# Nanobody design against a bacterial putative pterin-4-alpha-carbinolamine dehydratase

Target sequence: MKRLSEYPCAATPKGAPKLTDEQQRELVQQIVDWQIELNSGTAQLSRVYQVDNFVQAMAFANQITLIAEDGNHHPALLVEWGRIRVSWWSHSIGGLHLNDFVMAAKTDEIYNAL

Starting nanobody, numbered sequentially along the chain: QVQLVESGGGLVQAGDSLRLACAASGISFSLYTMGWFRQAPGKEREYIARIEADPVETYYADSVKGRYTISRDNAKNTAYLQMNSLKPEDTANYYCAAADIFTPSDSEEDYEYWGQGTQVTVSS

Modelled complex:
């Protein structure tokens, strides 16, 4: 299996199956700083990134926008002074898909290149 | 160290059945599509069947449809090929292969891992 960031991302098709708990457990091992959290019963991938200030948090968010538009798959972003919370999930299925793990890995690559 | 090990091949007569097994180690089996290919003497290797992880979906080449059944047991990290109504033209070396769940395919170039093969010989 390639690194998750090397796979293409596209919008998650309506009716695509959710990943099983076993599949999620195996995939999350490639993105060790991410957590799988339930938000109102919906499984989501979440990570909080530390940055120097609000300007850098917004700059990072804008770089995430580029991969989100390219992949037609969009996160939730909570931008604060010195930190940003990024959450990926597939709205069309109300849970986690392969695309969410791919985008989490691509988000990490953006951060590590700062 | 990924290994795919085929077993269950042998010499049988036309009309007989065989069950092949492919034991996988060193991969996260739930993240892999398992496929079977065969190569008859003097021919190129051909796709026979694949079974996707979850949801479990099965696909067959036209040449074996209705006679072969692919299955998997994720608890044992093993895929199976049940071959019924065998014919002399089914004589081949049978290969198990694995492709990640991002790359489901009938094409051998998309399969990352391969077994060494098990010989099936069907006599008249």
């Amino acid at each position: 299996m390639k690194r998750l960031s090397e796979y293409p991302c596209a919008a998650t098709p309506k009716g695509a199956p959710k990943l099983t708990d076993e599949q999620q457990r195996e995939l999350v091992q490639q993105i060790v700083d991410w957590q799988i959290e339930l938000n109102s019963g919906t499984a989501q991938l979440s990570r909080v990134y530390q940055v120097d200030n609000f300007v850098q948090a917004m700059a990072f968010a804008n770089q995430i926008t580029l991969i989100a538009e390219d992949g037609n798959h969009h996160p939730a972003l909570l931008v604060e002074w010195g930190r940003i919370r990024v959450s990926w999930w597939s709205h069309s299925i109300g849970g986690l898909h392969l695309n969410d793990f791919v985008m989490a890995a691509k988000t990490d690559e953006i951060y590590n290149a700062l | 160290q990924v290994q795919l090990v085929e077993s269950g091949g042998g010499l049988v007569q036309a009309g007989d059945s065989l069950r092949l097994a492919c034991a996988a180690s060193g991969i996260s089996f739930s993240l892999y599509t398992m496929g079977w290919f065969r190569q008859a003497p003097g021919k190129e290797r051909e796709y026979i069947a694949r079974i996707e992880a979850d949801p479990v979906e099965t696909y067959y080449a036209d040449s074996v449809k209705g006679r072969y059944t692919i299955s998997r047991d994720n608890a044992k990290n093993t895929a199976y090929l049940q071959m019924n109504s065998l014919k002399p033209e089914d004589t081949a070396n049978y290969y198990c292969a694995a492709a990640d769940i991002f790359t489901p395919s009938d094409s051998e170039e998309d399969y990352e891992y391969w077994g060494q093969g098990t010989q099936v010989t069907v006599s008249s």

All structures here are computer models, and every effect on binding is predicted from them rather than measured.

## Glutamate in place of Leu31

The starting design is the current lead, and its CDR1 residue Leu31 rests against target Met1, Gln23, Glu26 and Leu27. With glutamate here, the variant underperforms badly in silico. No reliable binding pose emerges, probably because a negative charge enters a partly nonpolar patch beside target Glu26.

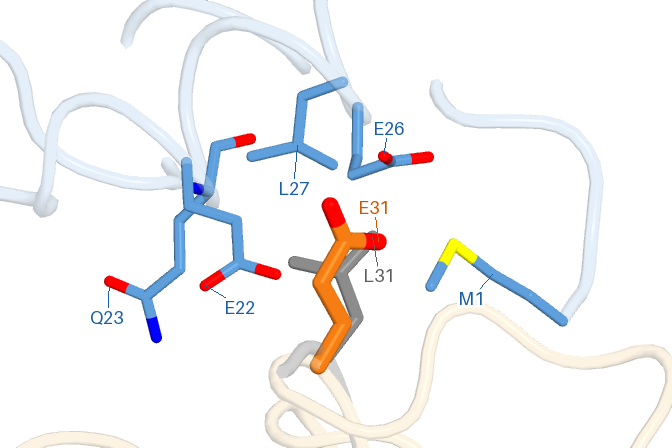
Glutamate (orange) in place of Leu31 (gray), overlaid on the lead's pose, with target Met1, Gln23, Glu26 and Leu27 (blue). In every panel, a dashed line is a polar contact in that particular model; the text follows the consensus of the predictions, so the two can differ.

## Valine in place of Glu112

Glu112 in CDR3 hydrogen-bonds to the backbone of target Met1. Valine in its place underperforms the current lead in silico. It keeps no stable contact, and its inability to form that bond is the likely cost.

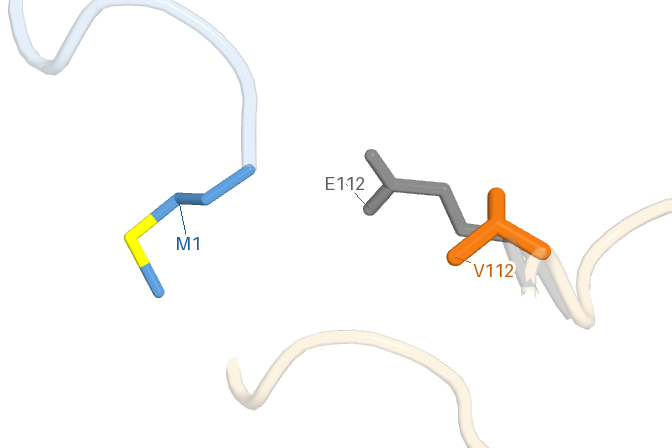
Valine in place of Glu112, with target Met1.

## Lysine in place of Tyr113

Tyr113 in CDR3 only grazes target Met1. The lysine variant performs about level with the current lead in silico and is not kept. Lysine makes no lasting contact, suggesting that the tyrosine's light touch contributes little.

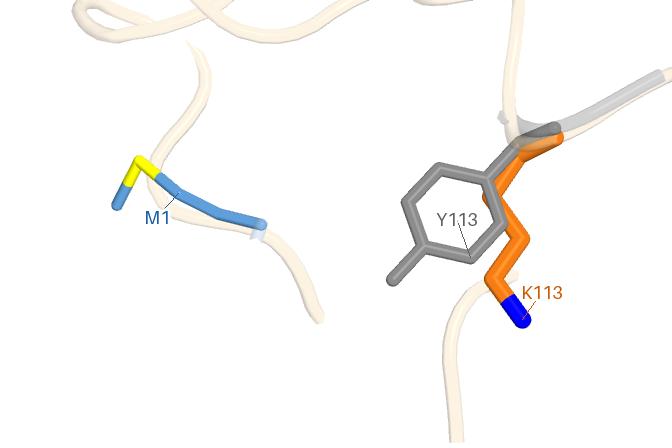
Lysine in place of Tyr113, with target Met1.

## Asparagine in place of Leu31

This edit puts a neutral amide where binder Leu31 meets target Met1, Gln23, Glu26 and Leu27. In silico, it underperforms by a wide margin. The complex cannot be modelled with confidence, which suggests that losing the nonpolar side chain hurts even without an added charge.

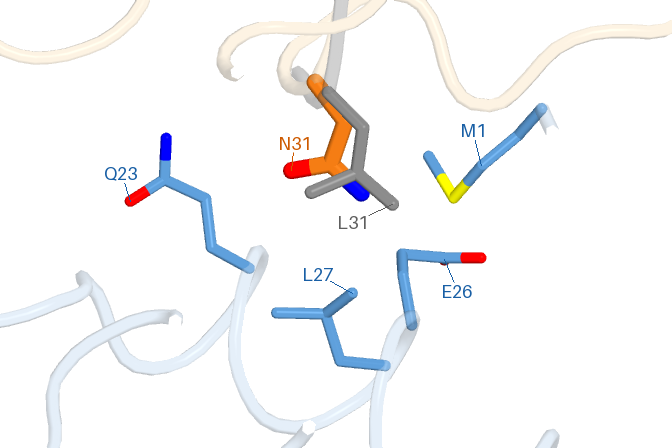
Asparagine in place of Leu31, overlaid on the lead's pose, with target Met1, Gln23, Glu26 and Leu27.

## Histidine in place of Tyr32

Tyr32 in CDR1 hydrogen-bonds to the backbone of target Met1. Histidine, a smaller aromatic, underperforms in silico. It has no steady contact, probably for lack of reach. A backbone hydrogen bond appears between binder Ala53 and target Gln23 but does not make up the loss.

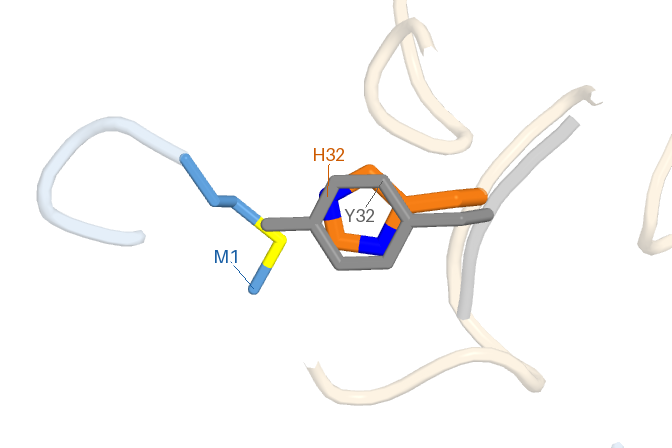
Histidine in place of Tyr32, with target Met1.

## Tyrosine in place of Phe102

Phe102 in CDR3 nestles among target Leu4, Tyr7, Leu98 and Val102, and tyrosine adds a hydroxyl to its ring. The variant underperforms heavily in silico. Its pose is uncertain, but this hydrophobic pocket may lack room or a bonding partner for the hydroxyl.

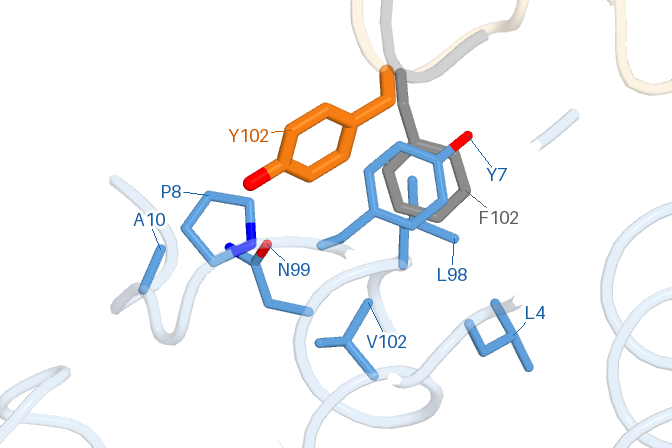
Tyrosine in place of Phe102, with target Leu4, Tyr7, Leu98 and Val102.

## Glutamine in place of Leu31

Glutamine brings a longer, polar side chain to binder Leu31's site against target Met1, Gln23, Glu26 and Leu27. It greatly underperforms the current lead in silico, with no dependable pose. Extra reach over asparagine seems no substitute for hydrophobic packing.

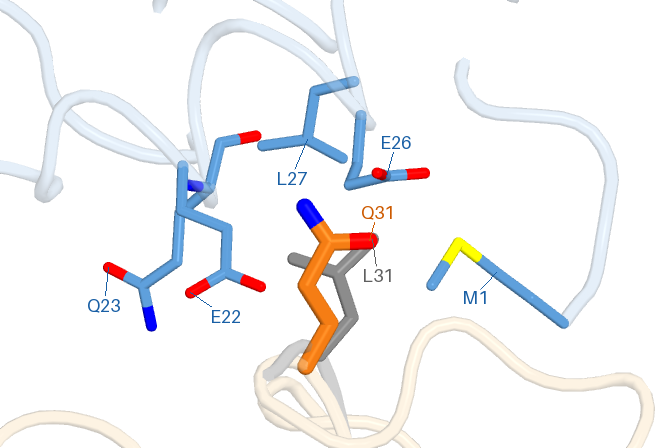
Glutamine in place of Leu31, overlaid on the lead's pose, with target Met1, Gln23, Glu26 and Leu27.

## Tyrosine in place of Ser30

Ser30 in CDR1 touches target Glu22 and shares a backbone hydrogen bond with target Gln23. Tyrosine here underperforms severely in silico. No convincing pose is found, perhaps because the ring cannot fit where the loop runs close to the target helix.

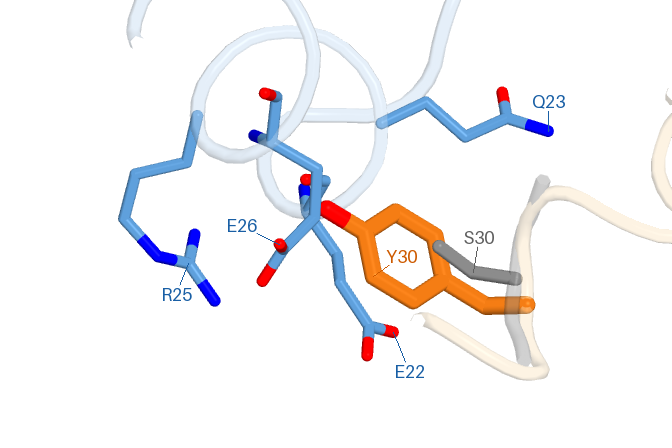
Tyrosine in place of Ser30, overlaid on the lead's pose, with target Glu22, Gln23, Arg25 and Glu26.

## Leucine in place of Phe102

An aliphatic side chain replaces the binder ring that contacts target Leu4, Tyr7, Leu98 and Val102. In silico, the variant underperforms sharply. Leucine still meets target Tyr7, Leu98 and Val102 but misses Leu4, so it probably underfills the pocket.

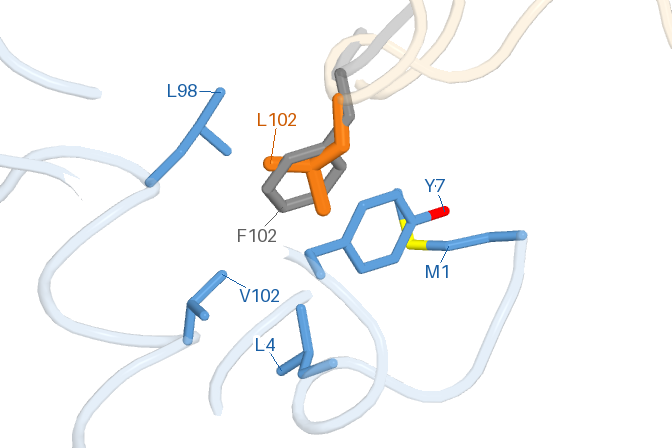
Leucine in place of Phe102, with target Leu4, Tyr7, Leu98 and Val102.

## Glutamate in place of Asp100

Asp100 in CDR3 lies against target Met1 and Tyr7, hydrogen-bonding to the latter. Glutamate keeps the charge and adds a methylene. It underperforms by a large margin in silico and yields no trustworthy pose. The bond to target Tyr7 may depend on aspartate's shorter reach.

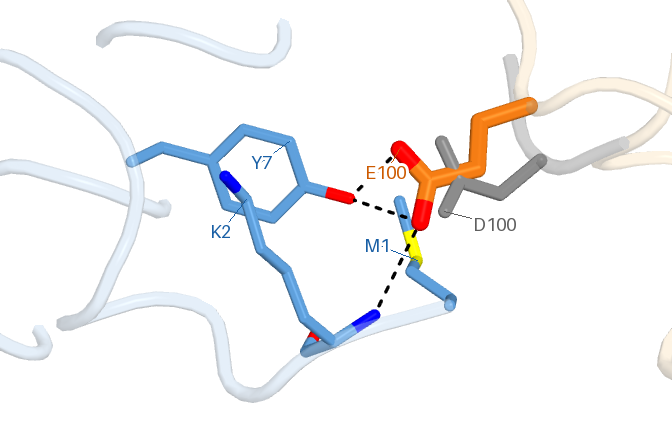
Glutamate in place of Asp100, with target Met1, Lys2 and Tyr7.

## Proline in place of Leu31

Proline offers a compact, nonpolar ring where binder Leu31 touches target Met1, Gln23, Glu26 and Leu27. This variant underperforms drastically in silico and cannot be placed reliably. Proline likely covers less of the patch and may also distort CDR1.

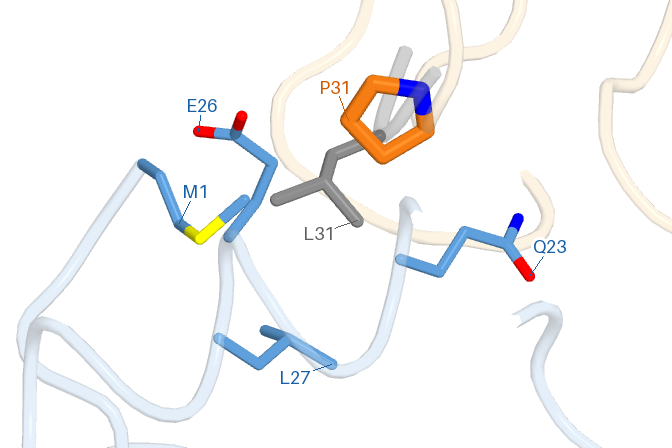
Proline in place of Leu31, overlaid on the lead's pose, with target Met1, Gln23, Glu26 and Leu27.

## Asparagine in place of Ser28

Ser28 in CDR1 both touches and hydrogen-bonds to target Glu26. With asparagine, the design underperforms in silico. The packing remains but the bond goes, and binder Ser30 loses contact with target Glu22. The larger side chain may nudge the loop out of position.

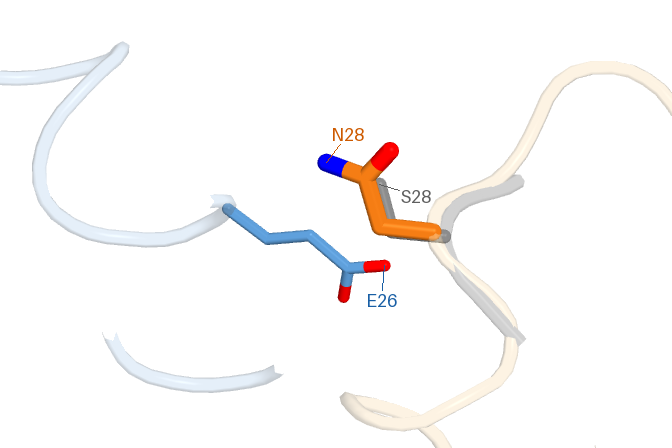
Asparagine in place of Ser28, with target Glu26.

## Arginine in place of Leu31

Arginine brings a positive charge to where binder Leu31 contacts target Met1, Gln23, Leu27 and the acidic Glu26. It strongly underperforms in silico, leaving the pose unresolved. Any attraction to the nearby acid apparently cannot repay the loss of leucine's fit.

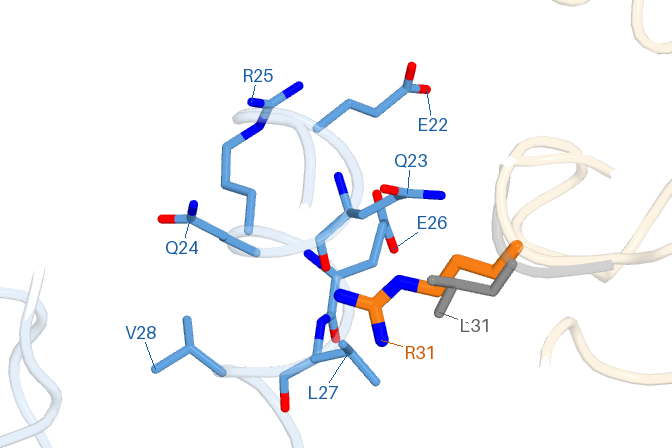
Arginine in place of Leu31, overlaid on the lead's pose, with target Glu22 through Val28.

## Methionine in place of Phe102

A flexible hydrophobic chain replaces the binder ring seated among target Leu4, Tyr7, Leu98 and Val102. The result underperforms the current lead badly in silico. Methionine retains target Tyr7 and Leu98 but loses Leu4 and Val102, again suggesting that the pocket needs the ring's breadth.

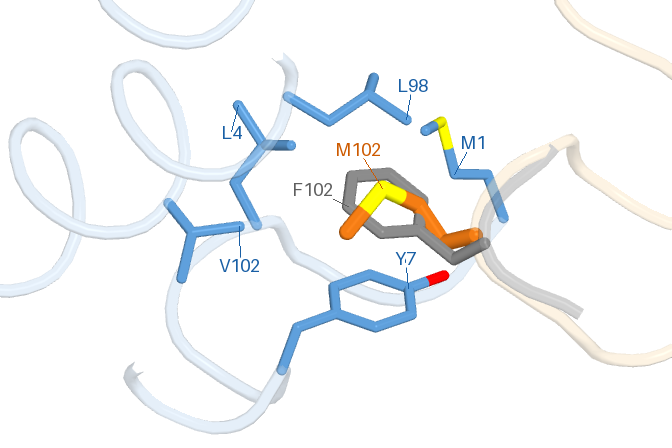
Methionine in place of Phe102, with target Leu4, Tyr7, Leu98 and Val102.

## Aspartate in place of Leu31

Here a short acid takes over binder Leu31's spot against target Met1, Gln23, Glu26 and Leu27. In silico it underperforms severely, and no credible pose results. As with glutamate, lost packing and repulsion from target Glu26 are plausible causes.

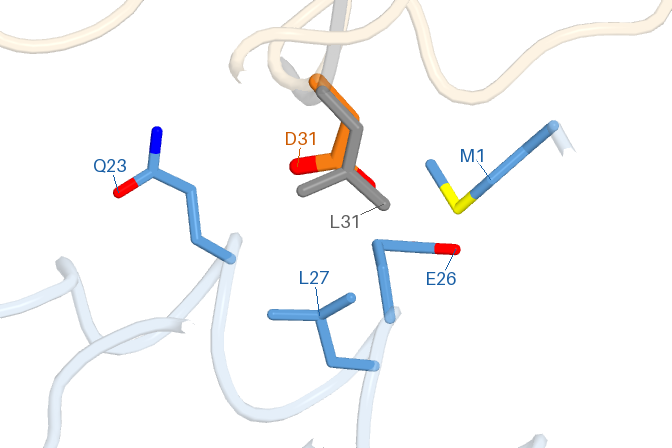
Aspartate in place of Leu31, overlaid on the lead's pose, with target Met1, Gln23, Glu26 and Leu27.

## Lysine in place of Ser107

Ser107 in CDR3 has no stable contact with the target. The lysine variant outperforms in silico and becomes the current lead. Lysine has no stable contact either, although binder Ala53 gains a backbone hydrogen bond to target Gln23. That bond also appears in the underperforming His32 variant, so the contacts do not clearly explain the gain.

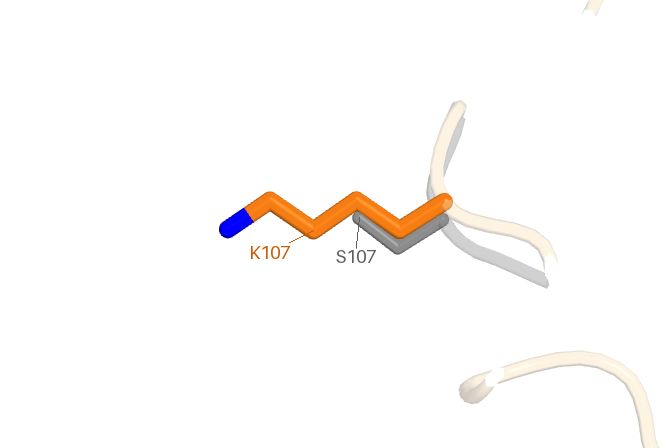
Lysine in place of Ser107, with no target residue near enough to show.

## Tyrosine in place of Asp100

In the current lead, now carrying Lys107, Asp100 touches target Met1 and Tyr7 and hydrogen-bonds to that tyrosine. The Tyr100 variant underperforms heavily in silico. It has no well-defined pose, and the bulky ring probably crowds the site and breaks the bond.

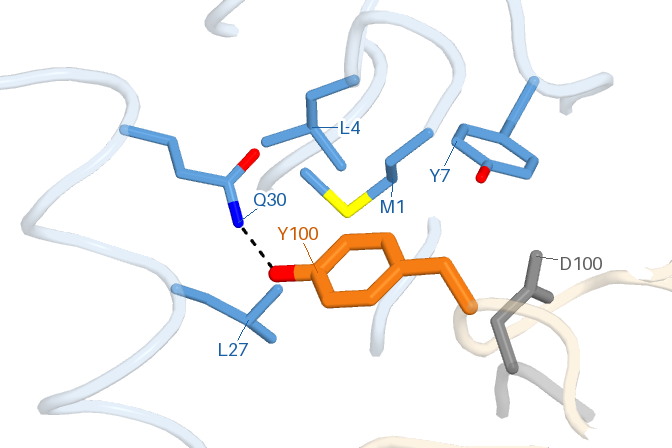
Tyrosine in place of Asp100, with target Met1, Leu4, Tyr7, Leu27 and Gln30.

## Asparagine in place of Asp54

Asp54 in CDR2, which touches target Thr20 in the starting design, rests on target Pro17 in the current lead. Its neutral counterpart asparagine outperforms in silico and is carried forward. Asn54 keeps the Pro17 contact, packs against target Gln23, and hydrogen-bonds to both Gln23 and the backbone of target Lys18. The likely reason is that an amide can donate hydrogen bonds, whereas a carboxylate only accepts them.

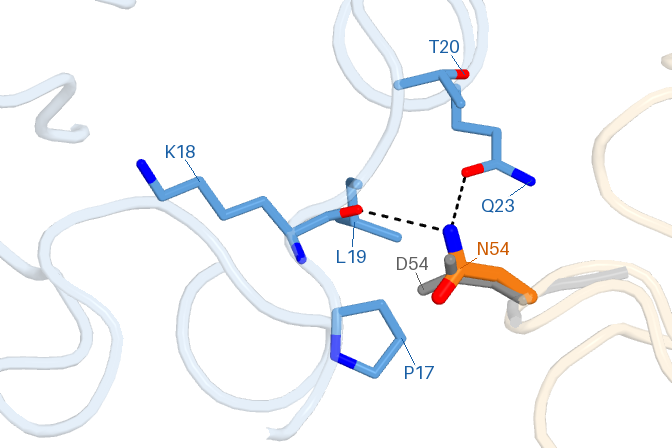
Asparagine in place of Asp54, with target Pro17, Lys18, Thr20 and Gln23.

## The design with Lys107 and Asn54

The best design carries lysine in place of Ser107 and asparagine in place of Asp54. It far outperforms the starting nanobody in silico, and its interface is predicted with confidence.

Final sequence: QVQLVESGGGLVQAGDSLRLACAASGISFSLYTMGWFRQAPGKEREYIARIEANPVETYYADSVKGRYTISRDNAKNTAYLQMNSLKPEDTANYYCAAADIFTPSDKEEDYEYWGQGTQVTVSS

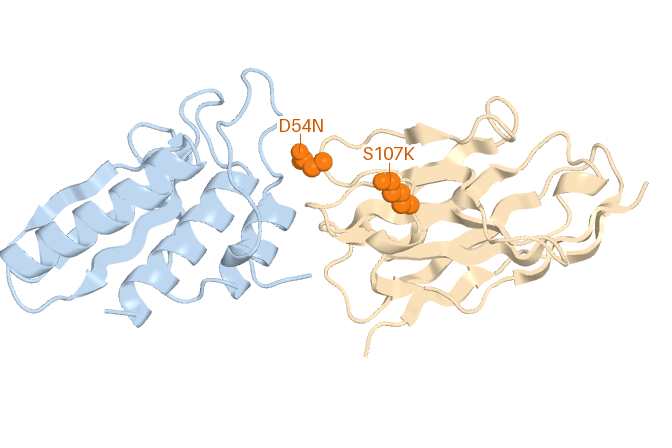
The final complex, with the target pale blue, the binder pale orange, and binder Asn54 and Lys107 as orange spheres.

## What the predictions favor

The predictions favor a binder anchored by Leu31 and Phe102. Leucine suits the patch formed by target Met1, Gln23, Glu26 and Leu27, while an unsubstituted phenyl ring suits the pocket of target Leu4, Tyr7, Leu98 and Val102. Binder Ile101 and Pro55 add packing on target Leu98 and Pro17, respectively, though neither is tested by an edit.

Around these anchors, the models prefer polar groups of suitable reach: binder Asp100 for target Tyr7, binder Tyr32 and Glu112 for the backbone of target Met1, and an amide at binder position 54 for target Lys18 and Gln23. Serine is preferred to the larger residues tried at binder positions 28 and 30, although Ser28 keeps only its packing on target Glu26 in the final model. At the binder's periphery, lysine is tolerated at 113 and favored at 107 for unclear reasons.

For predicted binding, the main things to avoid in the binder are charged, polar or proline residues at 31, a hydroxyl or a nonaromatic chain at 102, longer side chains at 100, and bulk at 30.